The target was the Pyrobaculum protein annotated as "Conserved within P. aerophilum".

Target sequence (residues cited without a prefix): MELYFAFKKDPPKEWEGITGVKAVRADQLSSIEGKFVVVVGDRELAERLRVGYLSEEEAQEFLEFLKRKLAGQAQ

Starting antibody Fv (heavy chain H: and light chain L:, each numbered sequentially): VH: QITLKESGPTLVKPTQTLTLTCTFSGFSIDTDLAGISWIRQPPGKALEWLASINWFGSKRNNPSLKSRLTVTKDTSKNQVVLTMTNMDPVDTATYYCARSTLAGRAGYAFDVWGQGTLVTVSS VL: DIQMTQSPSSLSTSVGDRVTITCRASQGISSSLAWYQQKPGKAPKLLIYAADDLESGVASRFSGSGSGTDFTFTISSLQPEDVATYFCQQTYESPYTFGQGTKLEIK

All structures and effects were computed by comparing predicted complexes, and none was measured.

The first trial made H:Trp55Phe + H:Phe56Tyr in CDR-H2. The tryptophan had rested on the target's helical Phe62, and the phenylalanine on Glu58, Glu61, Phe62 and Phe65. Carrying both changes, the binder was predicted to bind worse than its parent, the best design so far. Both new rings still met the helix, but H:Tyr56 lacked the Glu58 contact, and H:Tyr108 lost its hydrogen bond to Glu58. The smaller ring or the added hydroxyl may have disturbed the fit.

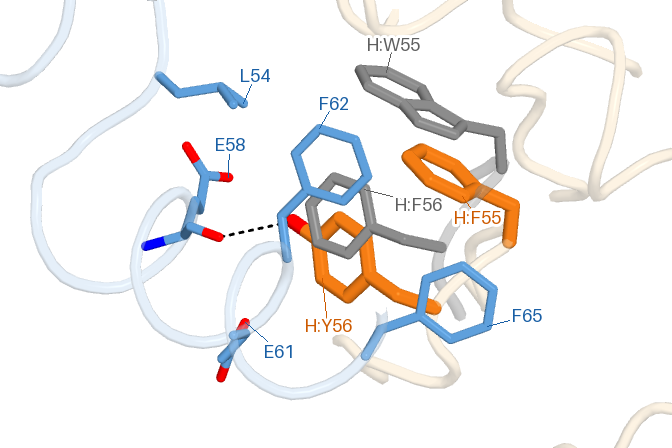
H:Trp55Phe + H:Phe56Tyr near Glu58, Glu61, Phe62 and Phe65, with old side chains gray, new ones orange and target residues blue. These views use one predicted model apiece and draw its polar contacts as dashes; only those that persist from model to model count as bonds in the text.

The second trial combined H:Ala34Val + H:Ser58Gly + L:Glu93Asp. Only the serine had made a steady contact, a hydrogen bond to Glu61. This mutant's predicted binding was greatly diminished. It could not be placed reliably on the target, so the cause remained open.

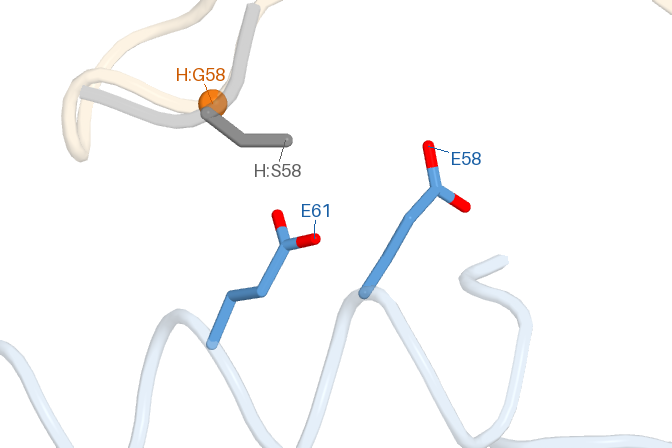
H:Ser58Gly beside the target's Glu58 and Glu61.

The third trial made H:Leu102Val + H:Ala103Phe in CDR-H3. The leucine had grazed Gly52 and Tyr53, and the alanine had touched Phe36. As modelled, this variant bound more tightly than the parent and replaced it. H:Val102 stayed peripheral, whereas H:Phe103 reached Leu3, Phe5, Phe36, Val38, Leu54 and Phe62. The ring probably filled a hydrophobic hollow too large for alanine, although neither change was tested alone. Elsewhere, H:Arg60 switched its salt bridge from Glu58 to Glu61, and L:Asp52 gained one with Arg50.

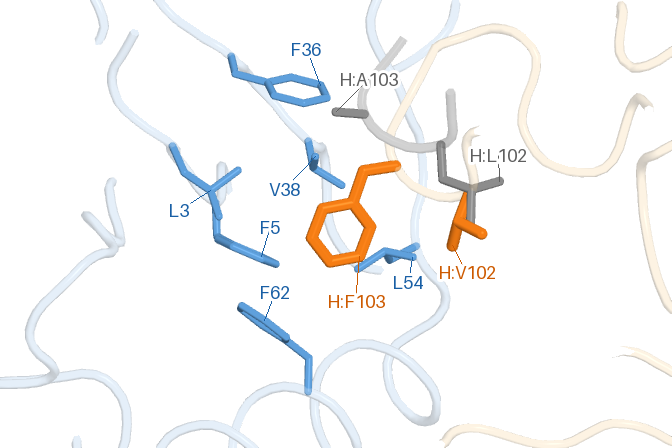
H:Leu102Val + H:Ala103Phe with the target's Leu3, Phe5, Phe36, Val38, Leu54 and Phe62.

The fourth trial made H:Trp55Tyr + H:Phe103Tyr. The tryptophan had lain against Phe62 and Phe65, and the phenylalanine in the hollow. After these changes, the binder was expected to bind far more loosely. No dependable model of the complex emerged. Burying a hydroxyl among nonpolar side chains is costly, which could explain the loss, but so could the smaller ring at H:55.

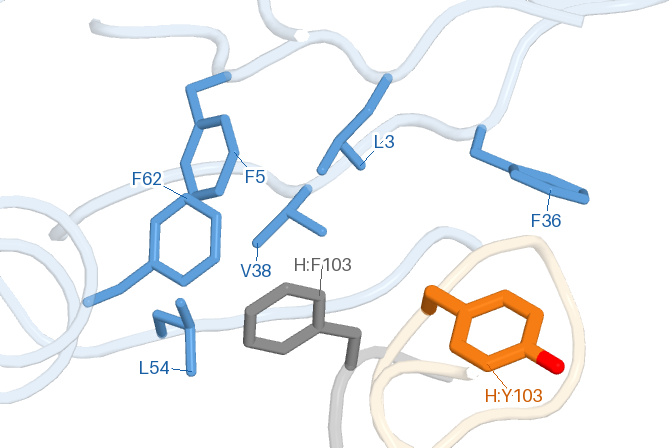
H:Phe103Tyr with the target's Leu3, Phe5, Phe36, Val38, Leu54 and Phe62.

The fifth trial made H:Gly104Thr, where the glycine had only brushed Phe36 and Gly52. The variant was predicted to bind more avidly and became the parent. The threonine settled against Phe36, and neighbouring H:Arg105 gained a salt bridge with Glu47. A branched side chain probably added nonpolar contact while making the loop less flexible.

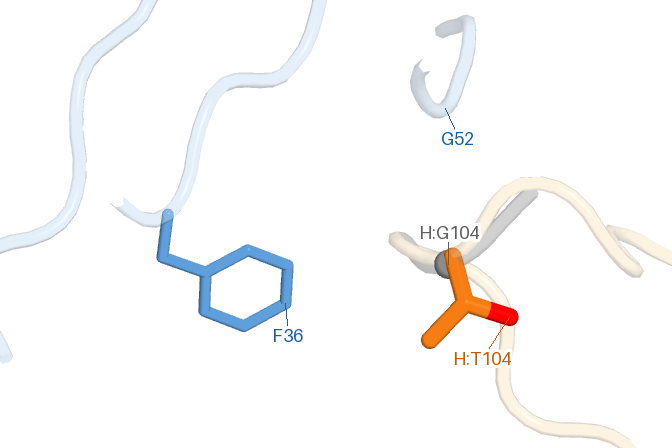
H:Gly104Thr beside the target's Phe36 and Gly52.

The sixth trial concerned H:Arg60Lys + H:Tyr108Leu + L:Tyr92Leu. The arginine had paired with Glu57 and Glu61, H:Tyr108 had hydrogen-bonded to Glu58, and L:Tyr92 had held Arg43 through packing and a backbone hydrogen bond. The combination badly hurt predicted binding. H:Lys60 paired with Glu58 instead, H:Leu108 had no lasting contact, and L:Leu92 kept both links to Arg43. Poorer polar pairing with the acidic helix was a plausible cause.

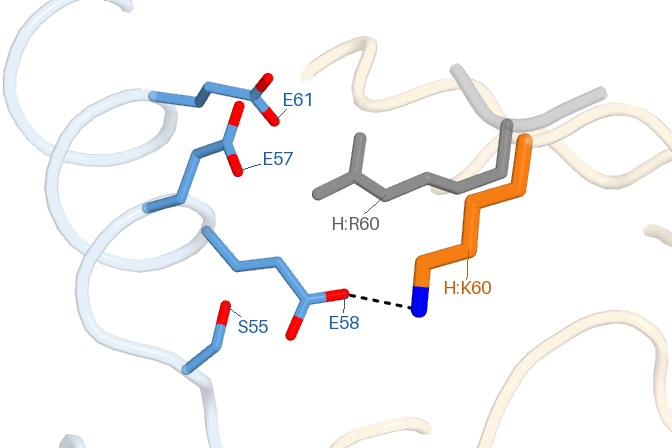
H:Arg60Lys near the target's Glu57, Glu58 and Glu61.

The seventh trial made H:Trp55Met + H:Phe56Ile + L:Ser31Lys. Together the rings had covered Glu61, Phe62 and Phe65, and the serine had hydrogen-bonded to Glu47. Carrying these changes, the binder was predicted to bind far worse than the parent. H:Met55 missed Phe65, while H:Ile56 kept the same neighbours. L:Lys31 touched Glu47 without the hydrogen bond and brought positive charge near Arg50. Lost aromatic packing and repulsion may both have contributed.

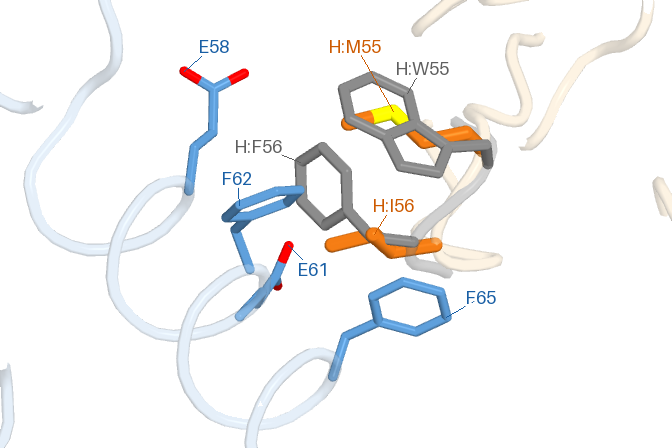
H:Trp55Met + H:Phe56Ile with the target's Glu61, Phe62 and Phe65.

The eighth trial made H:Ser58His + L:Asp53Trp, where the serine had bonded to Glu61 and the aspartate had formed a salt bridge with Arg50. The mutant's computed binding fell steeply. Histidine kept the hydrogen bond, but tryptophan merely leaned on Arg50, and H:Phe103 lost touch with Leu3 and Phe5. The missing charge or the added bulk may have unsettled the interface.

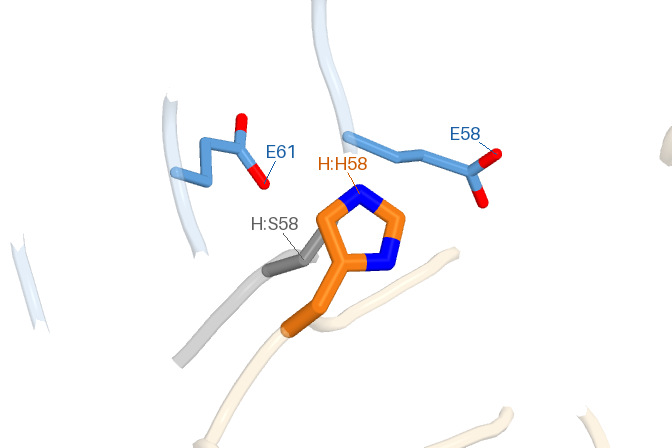
H:Ser58His beside the target's Glu58 and Glu61.

The ninth trial made H:Asp30Glu in CDR-H1, where the aspartate had no steady target partner. Taken alone, this change gave a variant predicted to bind about as tightly as the parent, which was retained. The glutamate found no partner either, consistent with that result.

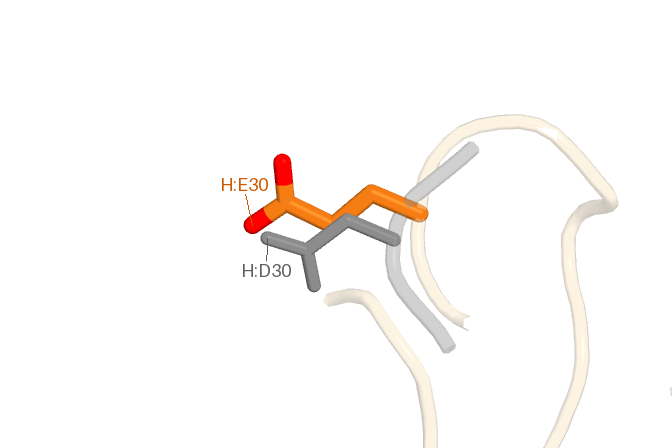
H:Asp30Glu, with no target residue near enough to draw.

The tenth trial combined H:Asp30Glu + H:Gly107Lys + L:Glu55Gln, none of whose original residues had steadily touched the target. After these changes, the binder was expected to bind tighter, and it became the parent. H:Lys107 formed a salt bridge with Glu58 and a hydrogen bond to the Tyr53 backbone, while H:Tyr108 released Glu58. H:Glu30 now paired with Lys69, and L:Gln55 stayed out of contact. The new charge pairs probably helped. Since H:Asp30Glu had been neutral alone, the gain seemed to need at least one of its companions.

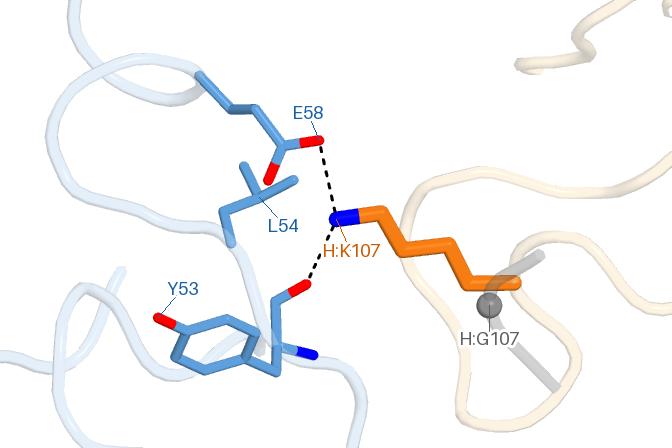
H:Gly107Lys with the target's Tyr53, Leu54 and Glu58.

The eleventh trial made H:Glu30Asp + H:Phe103Ala + H:Lys107Pro. The glutamate had paired with Lys69, the ring had filled the hollow, and the lysine had held Tyr53 and Glu58. The variant was predicted to bind far less avidly than the parent. Both salt bridges vanished, H:Ala103 reached only Phe36, and proline just skimmed Tyr53. New H:Val102 contacts with Val38 and Leu54 and the restored H:Tyr108 bond apparently could not compensate.

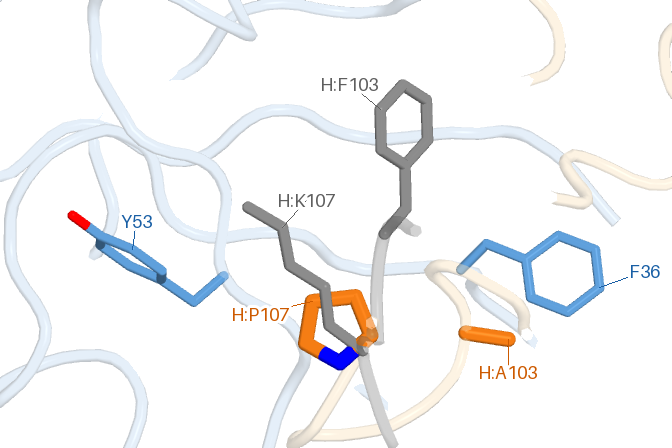
H:Phe103Ala + H:Lys107Pro near the target's Phe36 and Tyr53, with the old binder laid onto the new pose.

The twelfth trial turned to H:Phe56Leu, replacing a ring that had touched Glu61, Phe62 and Phe65. It severely hurt predicted binding. Leucine met the same residues, but H:Ser58 and H:Arg60 lost their bonds to Glu61, the arginine moving to Glu58, and H:Leu33 left Phe36. The flat ring may therefore have positioned nearby binder residues as well as covering the helix.

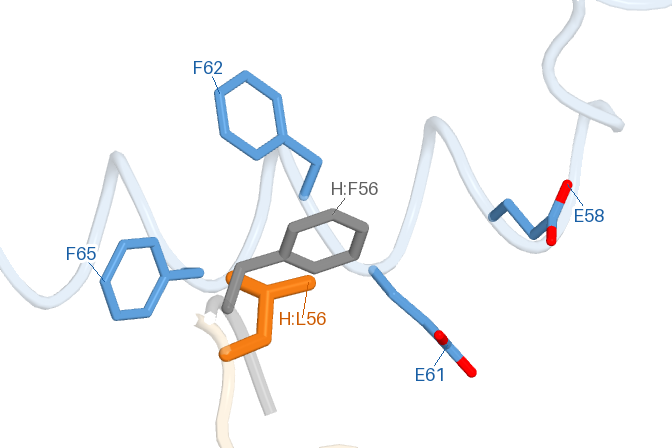
H:Phe56Leu with the target's Glu58, Glu61, Phe62 and Phe65.

The thirteenth trial made L:Asp52Lys in CDR-L2, where the aspartate had paired with Arg50. Carrying it, the binder was predicted to bind worse than the parent. The lysine placed a positive charge beside Arg50, probably turning attraction into repulsion.

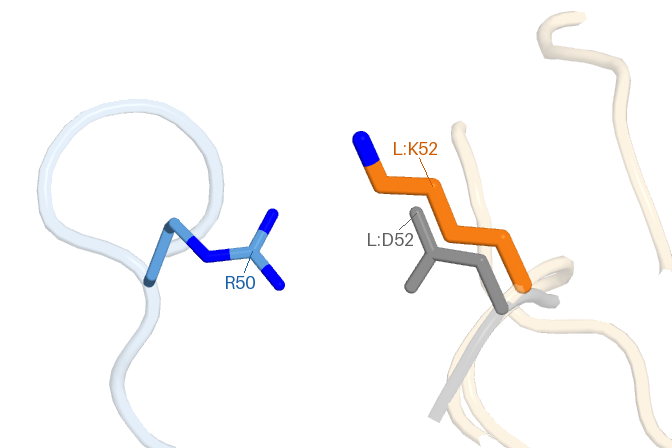
L:Asp52Lys beside the target's Arg50.

The fourteenth trial made H:Trp55Ala, removing the ring that had covered Phe62 and Phe65. The mutant's predicted binding was diminished. Alanine scarcely reached Phe65, and H:Leu33 lost Phe36. Although H:Glu30 came to rest on Phe65, it was probably a poor substitute for a broad aromatic surface.

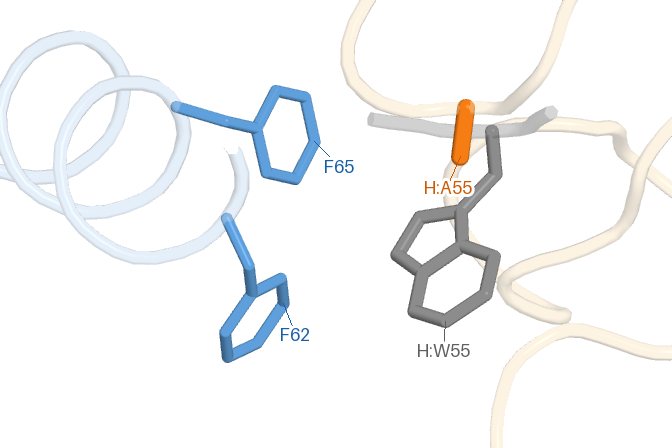
H:Trp55Ala beside the target's Phe62 and Phe65.

The fifteenth trial made H:Arg105Ile. The arginine had paired with Glu47 and lain along Val51 and Arg50, despite sharing the latter's charge. Taken alone, the change was predicted to make binding far weaker than the parent's. The binder shifted, isoleucine met Arg43 and Tyr53, H:Arg60 lost Glu61, and H:Phe103 withdrew from Leu3 and Phe5. The arginine's anchoring role apparently outweighed any repulsion.

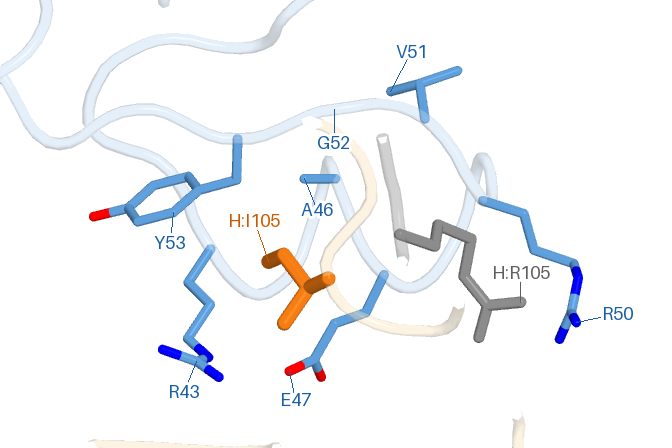
H:Arg105Ile with the target's Arg43, Glu47, Arg50, Val51 and Tyr53.

The best design came from the tenth trial. It carried H:Asp30Glu + H:Leu102Val + H:Ala103Phe + H:Gly104Thr + H:Gly107Lys + L:Glu55Gln and was predicted to bind far better than the start, through a confidently modelled interface.

Final sequence: VH: QITLKESGPTLVKPTQTLTLTCTFSGFSIETDLAGISWIRQPPGKALEWLASINWFGSKRNNPSLKSRLTVTKDTSKNQVVLTMTNMDPVDTATYYCARSTVFTRAKYAFDVWGQGTLVTVSS VL: DIQMTQSPSSLSTSVGDRVTITCRASQGISSSLAWYQQKPGKAPKLLIYAADDLQSGVASRFSGSGSGTDFTFTISSLQPEDVATYFCQQTYESPYTFGQGTKLEIK

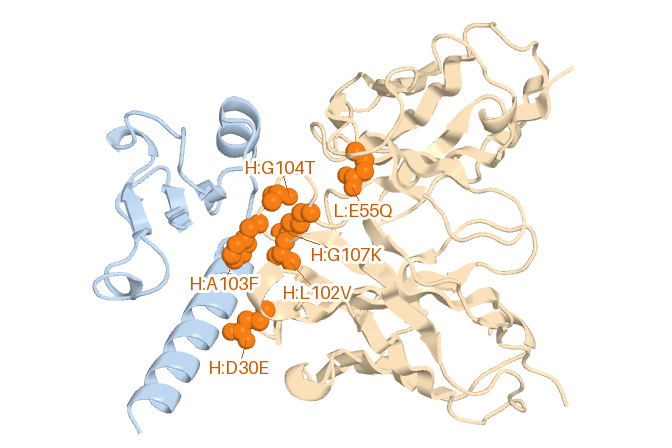
The final complex, with the target pale blue, the binder pale orange and side chains differing from the start as orange spheres.

Against this target, the predictions favored an aromatic core bordered by complementary charges. The core had phenylalanine at H:103 in the hydrophobic hollow, threonine at H:104 against Phe36, and tryptophan at H:55 and phenylalanine at H:56 over Phe62 and Phe65. Around it, basic H:Arg60, H:Arg105 and H:Lys107 met Glu61, Glu47 and Glu58, respectively. Acidic L:Asp52 and L:Asp53 met Arg50, and H:Glu30 met Lys69, while H:Ser58, L:Ser31 and L:Tyr92 supplied hydrogen bonds.

Single changes supported the choices at H:55, H:56, H:104, H:105 and L:52, whereas the rest relied on combined changes and modelled contacts. The predictions disfavored smaller or aliphatic replacements for the core rings, lysine on the light chain near Arg50, exchanging H:Arg105 for isoleucine and, less certainly, a hydroxyl in the hollow.